The target is a putative restriction endonuclease domain-containing protein from Actinomycetes, possibly a single domain of it. The binder is a nanobody, numbered sequentially along its chain.

Target sequence: MNGKLGVKAVLDGDHGRIIAWLTQICMQSGEGRWLFPEQGLRIETHRKGNARPDGLLAPIDTFVGQGEWADPEGVLMVVEVTSGDSDTDRRDRAEKPRAYAETGLPVYLLIDRDTCEVKVHSAPDGVRYEQVVTVPFGKSVALPDPVGIELDTEPLKDWVH

Starting nanobody: QVQLQESGGGLVQAGGSLRLSCAASGTILIIFLMGWYRQAPGKEREFVAAILLNGRTYYADSVKGRFTISRDNAKNTVYLQMNSLKPEDTAVYYCAVEAFDLGSGRVGFYWGQGTQVTVSS

Co-folded model of the target and the binder:
């Protein structure tokens, strides 16, 4: 069962709930860093070189004074959450990991509501992430250094309906 | 959609005190972070203080021990008590929040218009 009939706003609301949940987890880490929603970054992409990830983990003062498209220096993690069965292009799953790895972003967290999996990408080598850990919703997964958080993904089961 | 209204700025002598307030309004489900940033003439905007929904607080080193941040969740209002003010505290102070906005279904970061604080020697 998917929830697209009469629940488009609920699917958008579930996206917001996932980001809110991650925000609470990052907030509790207590290390003077914050998960910034929808902050634009200058990165290399196929045609432009900009991205607006669903979340960016960085020191709390990182984006002060920067415009819509900030330098990626200081970013600890980027987060993307799939839109479910809306306009999400499954091929962007390959393009985004490549672009973020080329930029050198230490951790890329993908919450894939289509497959009900969490993918943690790390160890970028300038071409790709050398490590990718995939767990189904409900399993714990480490967000490795420099993030250093153990993520309990059980709550994600409630935000795929 | 989320709107922030700051108040409490003004002119004060060095060593004095001011209390800033910022009320958030709109179609807000939850406010995760409420905070204050400031910008002095000719300088970049800088972090001053933040208070999280769980009550944890963060302060810039330049204001620790002099400023106290607090929030009233029932009123969606954040306060900055500024004591022992110095001329270098002169700046426009901006309220900022991160909130889950029901209208967009997204978590966003929102800024106020700013309130001037001037500390005379």
């Amino acid at each position: 069962m998917n929830g697209k009939l009469g629940v488009k706003a609920v699917l958008d609301g579930d996206h917001g709930r996932i980001i809110a949940w991650l925000t609470q987890i990052c907030m509790q880490s207590g290390e003077g860093r914050w998960l910034f929603p929808e902050q634009g970054l200058r990165i290399e992409t196929h045609r432009k070189g900009n991205a607006r990830p669903d979340g960016l983990l960085a020191p709390i003062d990182t984006f002060v004074g920067q415009g819509e498209w900030a330098d990626p220096e200081g970013v600890l993690m980027v987060v993307e959450v799939t839109s479910g069965d809306s306009d999400t292009d499954r091929r962007d799953r390959a393009e985004k990991p490549r672009a973020y790895a080329e930029t050198g972003l230490p951790v890329y967290l993908l919450i894939d509501r289509d497959t009900c999996e969490v993918k943690v990408h790390s160890a970028p080598d300038g071409v790709r992430y050398e490590q990718v850990v995939t767990v189904p919703f409900g399993k714990s997964v480490a967000l490795p250094d420099p993030v250093g958080i153990e993520l309990d993904t059980e709550p994600l089961k409630d935000w795929v309906h | 959609q989320v709107q922030l209204q700051e108040s409490g700025g003004g002119l004060v002598q060095a060593g004095g005190s001011l209390r800033l307030s910022c009320a958030a309004s709109g179609t807000i489900l939850i406010i995760f972070l409420m905070g204050w940033y400031r910008q002095a003439p000719g300088k970049e905007r800088e972090f001053v203080a933040a208070i999280l929904l769980n009550g944890r607080t963060y302060y810039a080193d330049s204001v620790k021990g002099r400023f106290t941040i607090s929030r009233d969740n029932a009123k969606n209002t954040v306060y900055l008590q500024m004591n022992s003010l110095k001329p270098e505290d002169t700046a426009v102070y901006y309220c900022a929040v991160e909130a889950f906005d029901l209208g967009s279904g997204r978590v966003g970061f929102y800024w106020g218009q700013g309130t001037q604080v001037t500390v005379s020697s």

The site on the target combines a helical stretch from D12 to Q28, strand residues W34, F36 and P37, and loops bearing E31, E38 and I60. All structures and binding outcomes here come from computation, and none has been measured. Each design makes substitutions in the reference, the best nanobody so far.

Problem: Summarise the predicted effect of V107S, in CDR3, on binding.

Solution: Reduced binding is predicted. The valine rests against target I19, A20 and P37, whereas the serine design has no reliable pose. A small polar side chain probably suits this nonpolar patch poorly.

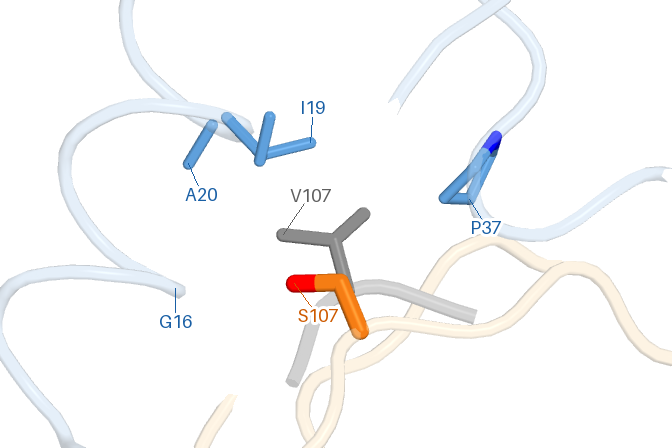
V107S near target I19, A20 and P37, with the old side chain gray, the new one orange and target residues blue. Dashes in these pictures mark polar contacts in a single prediction; the text follows the consensus of the predictions, so the two can differ.

Problem: Does E98R, in CDR3, bind more tightly or more loosely than the reference?

Solution: More loosely, the model predicts. The glutamate hydrogen-bonds to target T23 and W34 and lies against W34 and P37. With arginine, the complex cannot be placed confidently. Its length and reversed charge may both be awkward here.

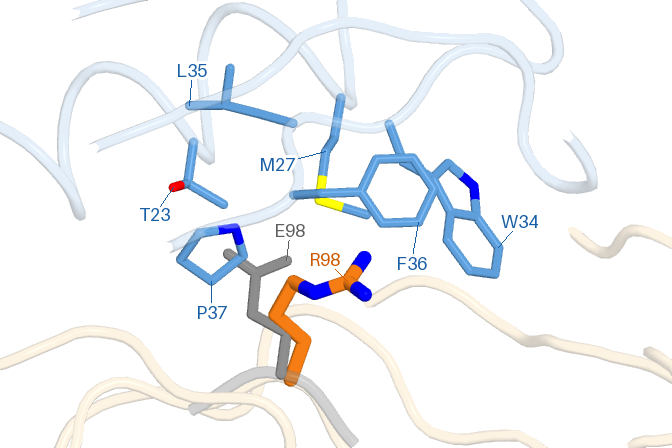
E98R near target T23, W34 and P37.

Problem: Is the G105D design, altered in CDR3, a weaker or stronger partner?

Solution: Much stronger, by prediction. The glycine only grazes target D12, G13 and G16, while the aspartate settles against G13. However, binder E98 loses its hydrogen bond to target T23, and binder R106 its salt bridge to target D54, so the contacts hardly explain the gain. This design becomes the reference.

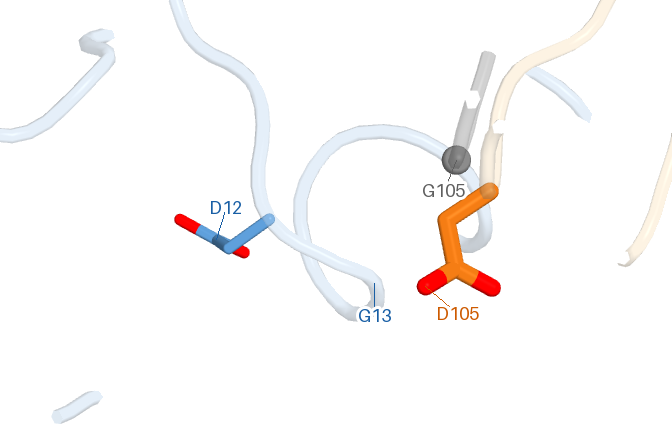
G105D near target D12 and G13.

Problem: True or false: with F32N in CDR1 and D105G, the nanobody binds less well.

Solution: True, it is predicted to bind far less well. The phenylalanine covers target A20, T23, Q24 and W34, the aspartate touches G13, and without them no dependable pose emerges. Losing a broad aromatic contact plausibly hurts, but D105G also undoes the previous gain.

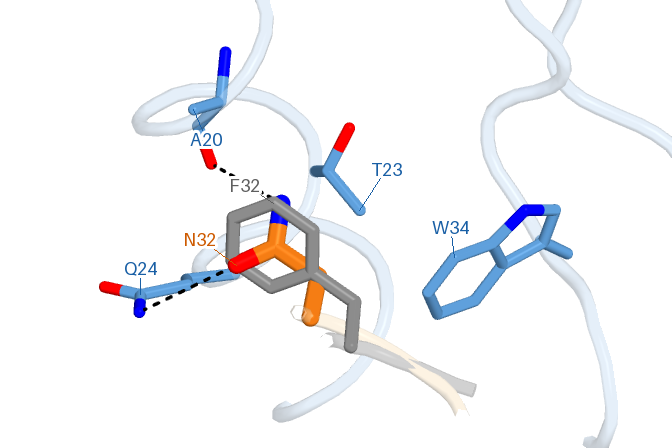
F32N near target A20, T23, Q24 and W34.

Problem: Do R106V and V107A, both in CDR3, improve or spoil binding?

Solution: They are predicted to spoil it badly. The arginine forms a salt bridge with target E38, and the valine meets I19, A20 and P37. The new design has no trustworthy pose. Lost charge pairing, reduced nonpolar coverage or both could be responsible.

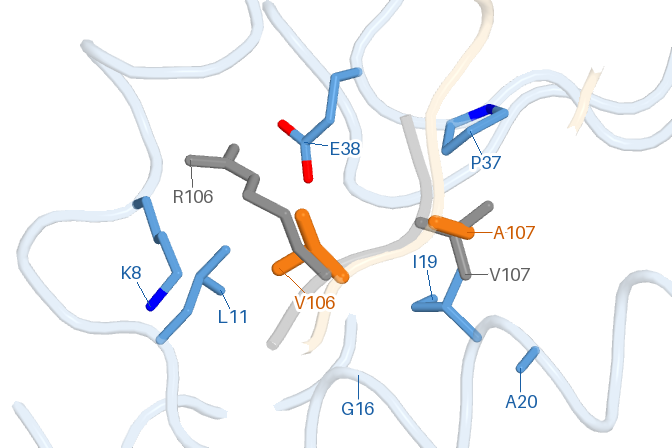
R106V and V107A near target I19, A20, P37 and E38.

Problem: Summarise the consequence of F109A, in CDR3.

Solution: Modelled binding is greatly reduced. The phenylalanine leans on target F36, but alanine merely brushes P37. A methyl group seems unable to replace the contact between two aromatic rings.

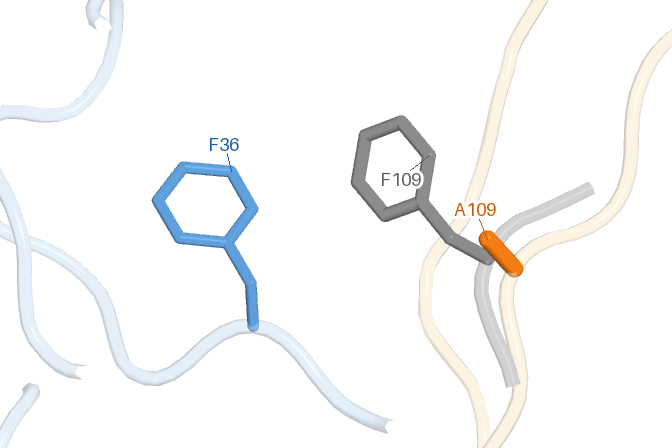
F109A near target F36.

Problem: Does N54W, in CDR2, tighten or loosen binding?

Solution: It is expected to loosen it. The asparagine sits against target M27, while tryptophan scarcely reaches Q28. Binder F32 and L33 gain contact with target M27, but lose W34 and I60 respectively, among other shifts. The large ring may be displacing the interface.

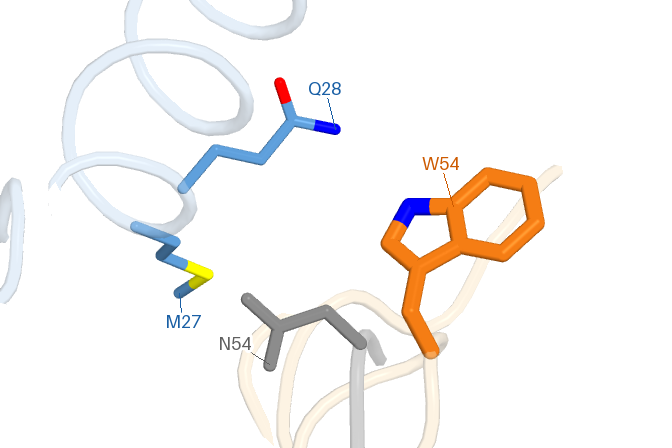
N54W near target M27 and Q28.

Problem: Does L52Y, in CDR2, make a weaker or stronger partner?

Solution: A much weaker one, in the model. Leucine contacts target M27 and W34. Tyrosine keeps W34 and hydrogen-bonds to the target's R33 backbone, and binder R56 gains a salt bridge with target E31. Yet both binder positions 52 and 54 lose target M27, which may outweigh the polar gains.

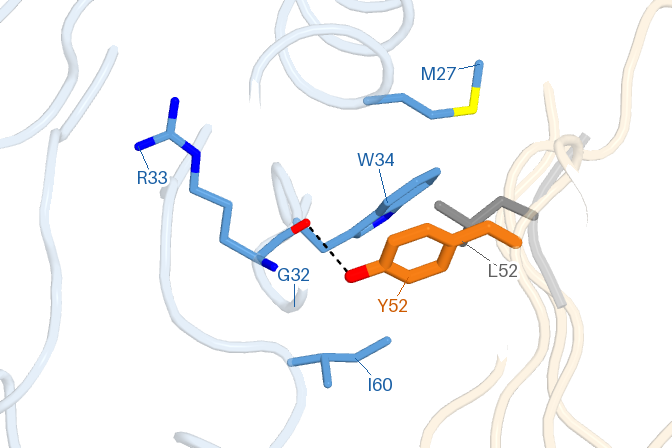
L52Y near target M27, R33 and W34.

Problem: True or false: Y58I, in CDR2, weakens binding.

Solution: True, according to the prediction. Tyrosine lies along target E31, G32 and I60 and hydrogen-bonds to the G32 backbone. Isoleucine retains only I60, presumably because it is shorter and has no hydroxyl.

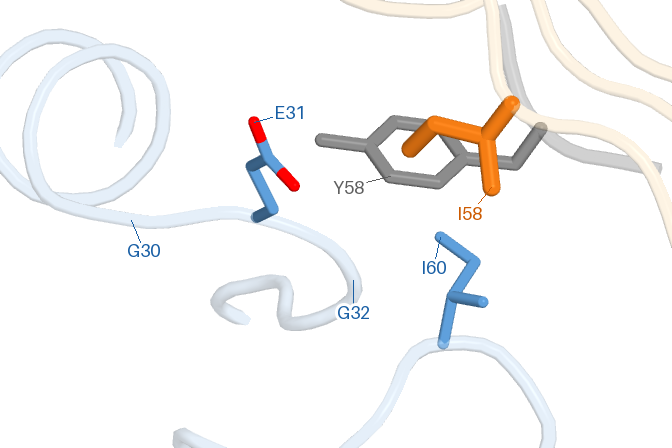
Y58I near target E31, G32 and I60.

Problem: Does L33F, in CDR1, help or harm binding?

Solution: It is predicted to help. Both side chains contact target W34 and I60, though the ring may fill that space more fully. Binder R56 also gains a salt bridge to target E31. The substitution is carried forward.

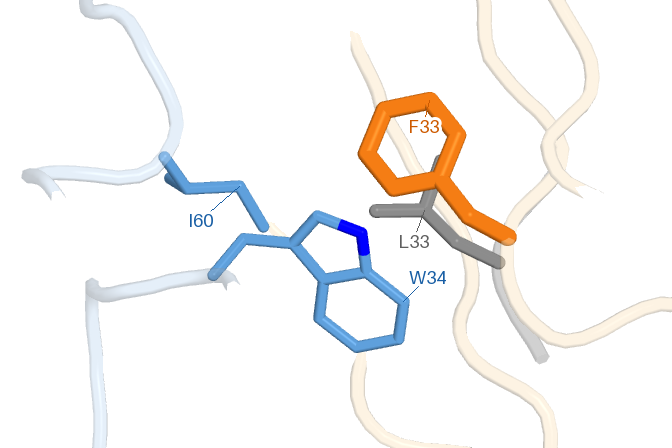
L33F near target W34 and I60.

Problem: Summarise the effect of T57I in CDR2 together with E98T.

Solution: Enhanced binding is predicted. Position 57 makes no lasting target contact with either residue. Threonine 98 preserves the glutamate's hydrogen bond to target W34 and its packing with W34 and P37. The contacts do not explain the gain, and neither substitution can be credited alone. Both enter the reference.

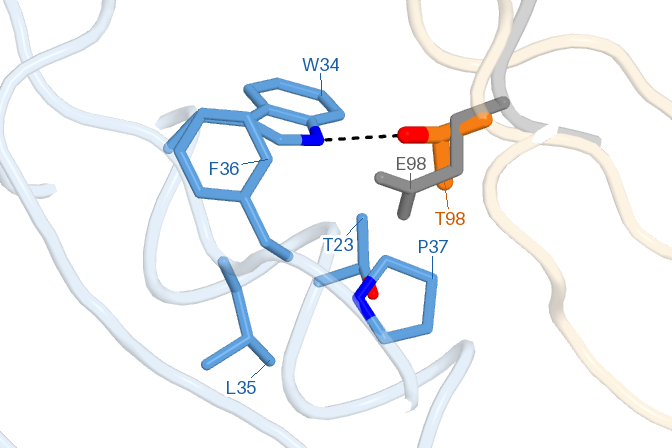
E98T near target T23, W34 and P37.

Problem: Does F33Y bind more tightly or more loosely than the reference?

Solution: More tightly, by computation. Tyrosine keeps the phenylalanine's contacts with target W34 and I60. Its hydroxyl shows no new hydrogen bond to the target, so the cause is unclear. This design is the new reference.

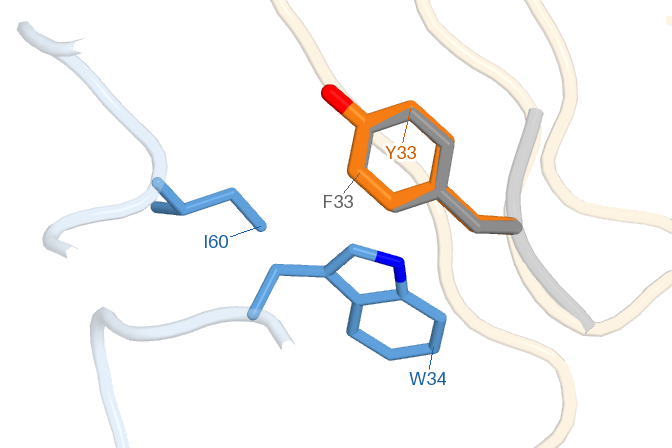
F33Y near target W34 and I60.

Problem: Is the N54F design a weaker or stronger partner?

Solution: Far weaker, the model suggests. Asparagine contacts target M27, but phenylalanine leaves the pose uncertain. Together with N54W, this suggests that the position accommodates bulky aromatics poorly.

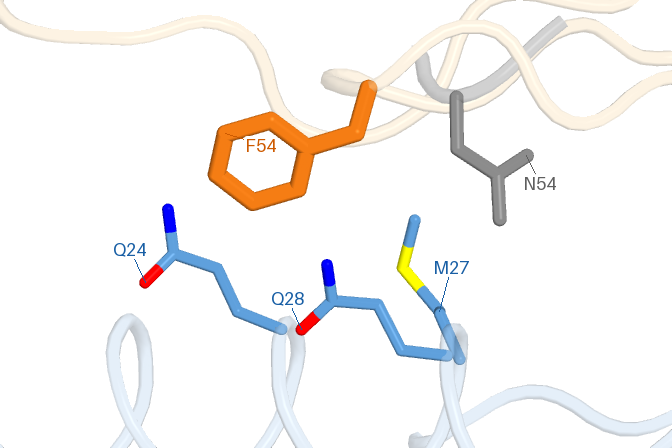
N54F near target Q24, M27 and Q28.

Problem: True or false: with F32I and the CDR2 substitution R56S, binding declines.

Solution: True, and the predicted decline is large. The phenylalanine spans target A20, T23, Q24 and W34. The arginine hydrogen-bonds to the target backbone at M27 and G30 and pairs with E31. The shorter replacements yield no convincing pose, and their separate effects are unknown.

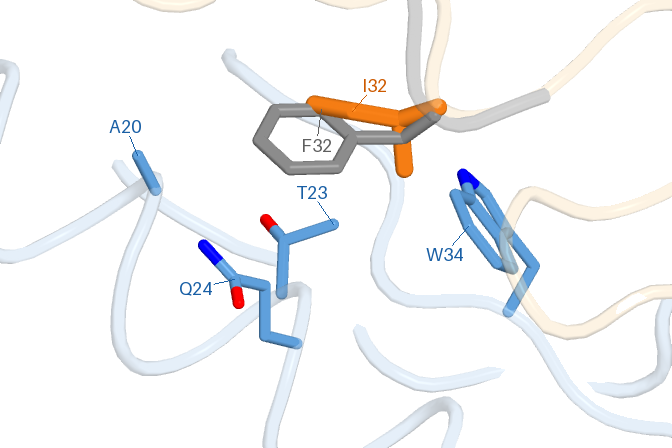
F32I near target A20, T23, Q24 and W34, with the variant laid onto the earlier design's pose.

Problem: Do Y33F and D105N together improve or spoil binding?

Solution: They spoil it, in the prediction. Position 33 still contacts target W34 and I60. Asparagine 105 keeps target G13 and adds a hydrogen bond to the L11 backbone. Some packing is gained elsewhere, but binder R56 loses its salt bridge to target E31. Since Y33F reverses an earlier gain, D105N need not be at fault.

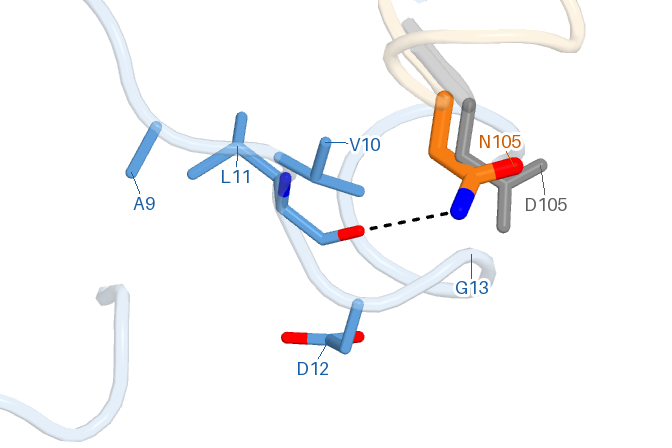
D105N near target L11 and G13.

Problem: Summarise the consequence of Y33L with D105G.

Solution: Predicted binding is about the same, and the reference stays. Leucine keeps target W34 and I60. Glycine trades the G13 contact for a hydrogen bond between its backbone and that of target G16, while binder R106 gains target H15 and a salt bridge to D54. These may compensate for undoing earlier gains, so Y33 and D105 appear dispensable as a pair once I57 and T98 are present.

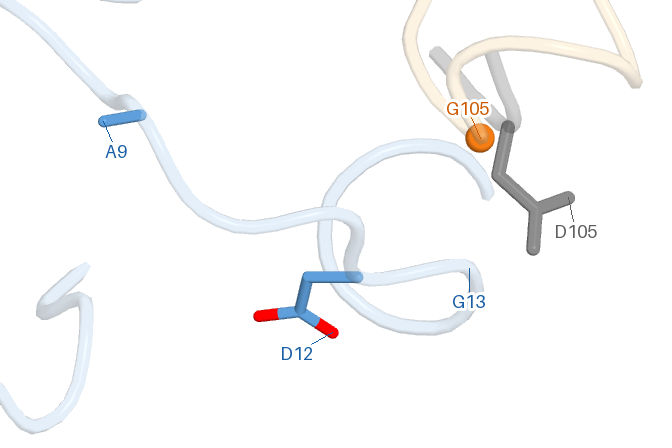
D105G near target D12 and G13.

Problem: Does L53V, in CDR2, give tighter or looser binding?

Solution: Much looser binding is expected. Both residues touch target M27, but binder R56 loses its hydrogen bond to the target's G30 backbone, and binder F109 loses target F36. The shorter, beta-branched valine may change how the nanobody sits.

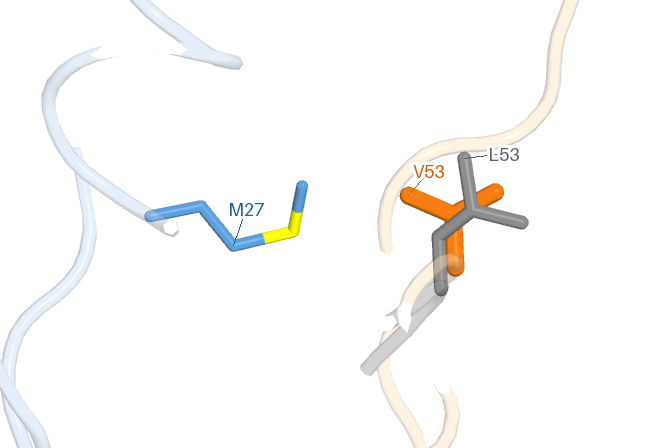
L53V near target M27.

Problem: Is the Y33N design a weaker or stronger partner?

Solution: Much weaker, as modelled. Tyrosine reaches target W34 and I60, but asparagine reaches only W34. Binder N54 also loses target M27, and binder R56 its bond to the target's G30 backbone. Leucine, phenylalanine and tyrosine all bridge W34 and I60, suggesting that nonpolar bulk matters here.

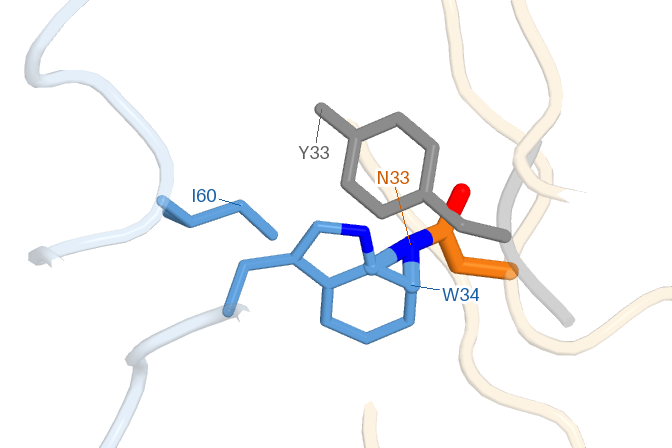
Y33N near target W34 and I60.

The best design overall is the one made by F33Y. It carries L33Y, T57I, E98T and G105D relative to the start, has a confidently modelled interface and is predicted to bind far better than the starting nanobody.

Final nanobody: QVQLQESGGGLVQAGGSLRLSCAASGTILIIFYMGWYRQAPGKEREFVAAILLNGRIYYADSVKGRFTISRDNAKNTVYLQMNSLKPEDTAVYYCAVTAFDLGSDRVGFYWGQGTQVTVSS

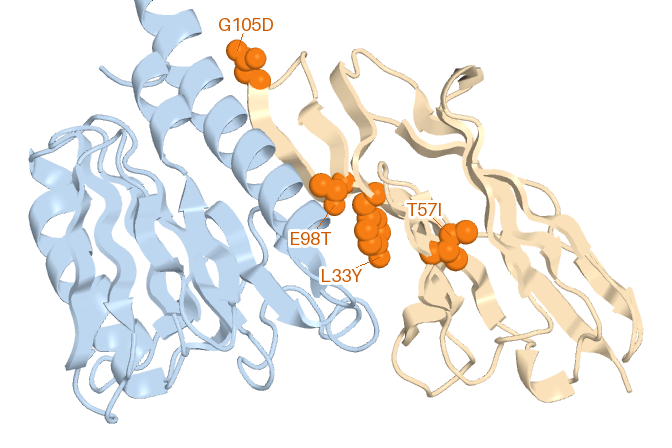
The final complex, with the target pale blue, the binder pale orange and side chains that differ from the start as orange spheres.

For this target, the predictions favor nonpolar coverage of the helix and adjoining strand. That means binder V107 against target I19, A20 and P37, binder F109 against target F36, and binder L52 and L53 against target M27. At binder position 33 they favor a large nonpolar or aromatic side chain, preferably tyrosine, spanning target W34 and I60.

Among polar contacts, they favor binder Y58 bonding to the target's G32 backbone, and a hydrogen-bonding residue at 98 facing target W34, with threonine doing well alongside I57. Aspartate at 105 helps in one setting but is not always needed. Binder F32 on the helix, and binder R56 and R106 paired with target E31 and E38, look worth keeping, though each is tested only alongside another substitution.

The predictions disfavor bulky aromatics at binder positions 52 and 54, arginine at 98, small polar residues at 33 and 107, and shorter side chains at 53, 58 and 109.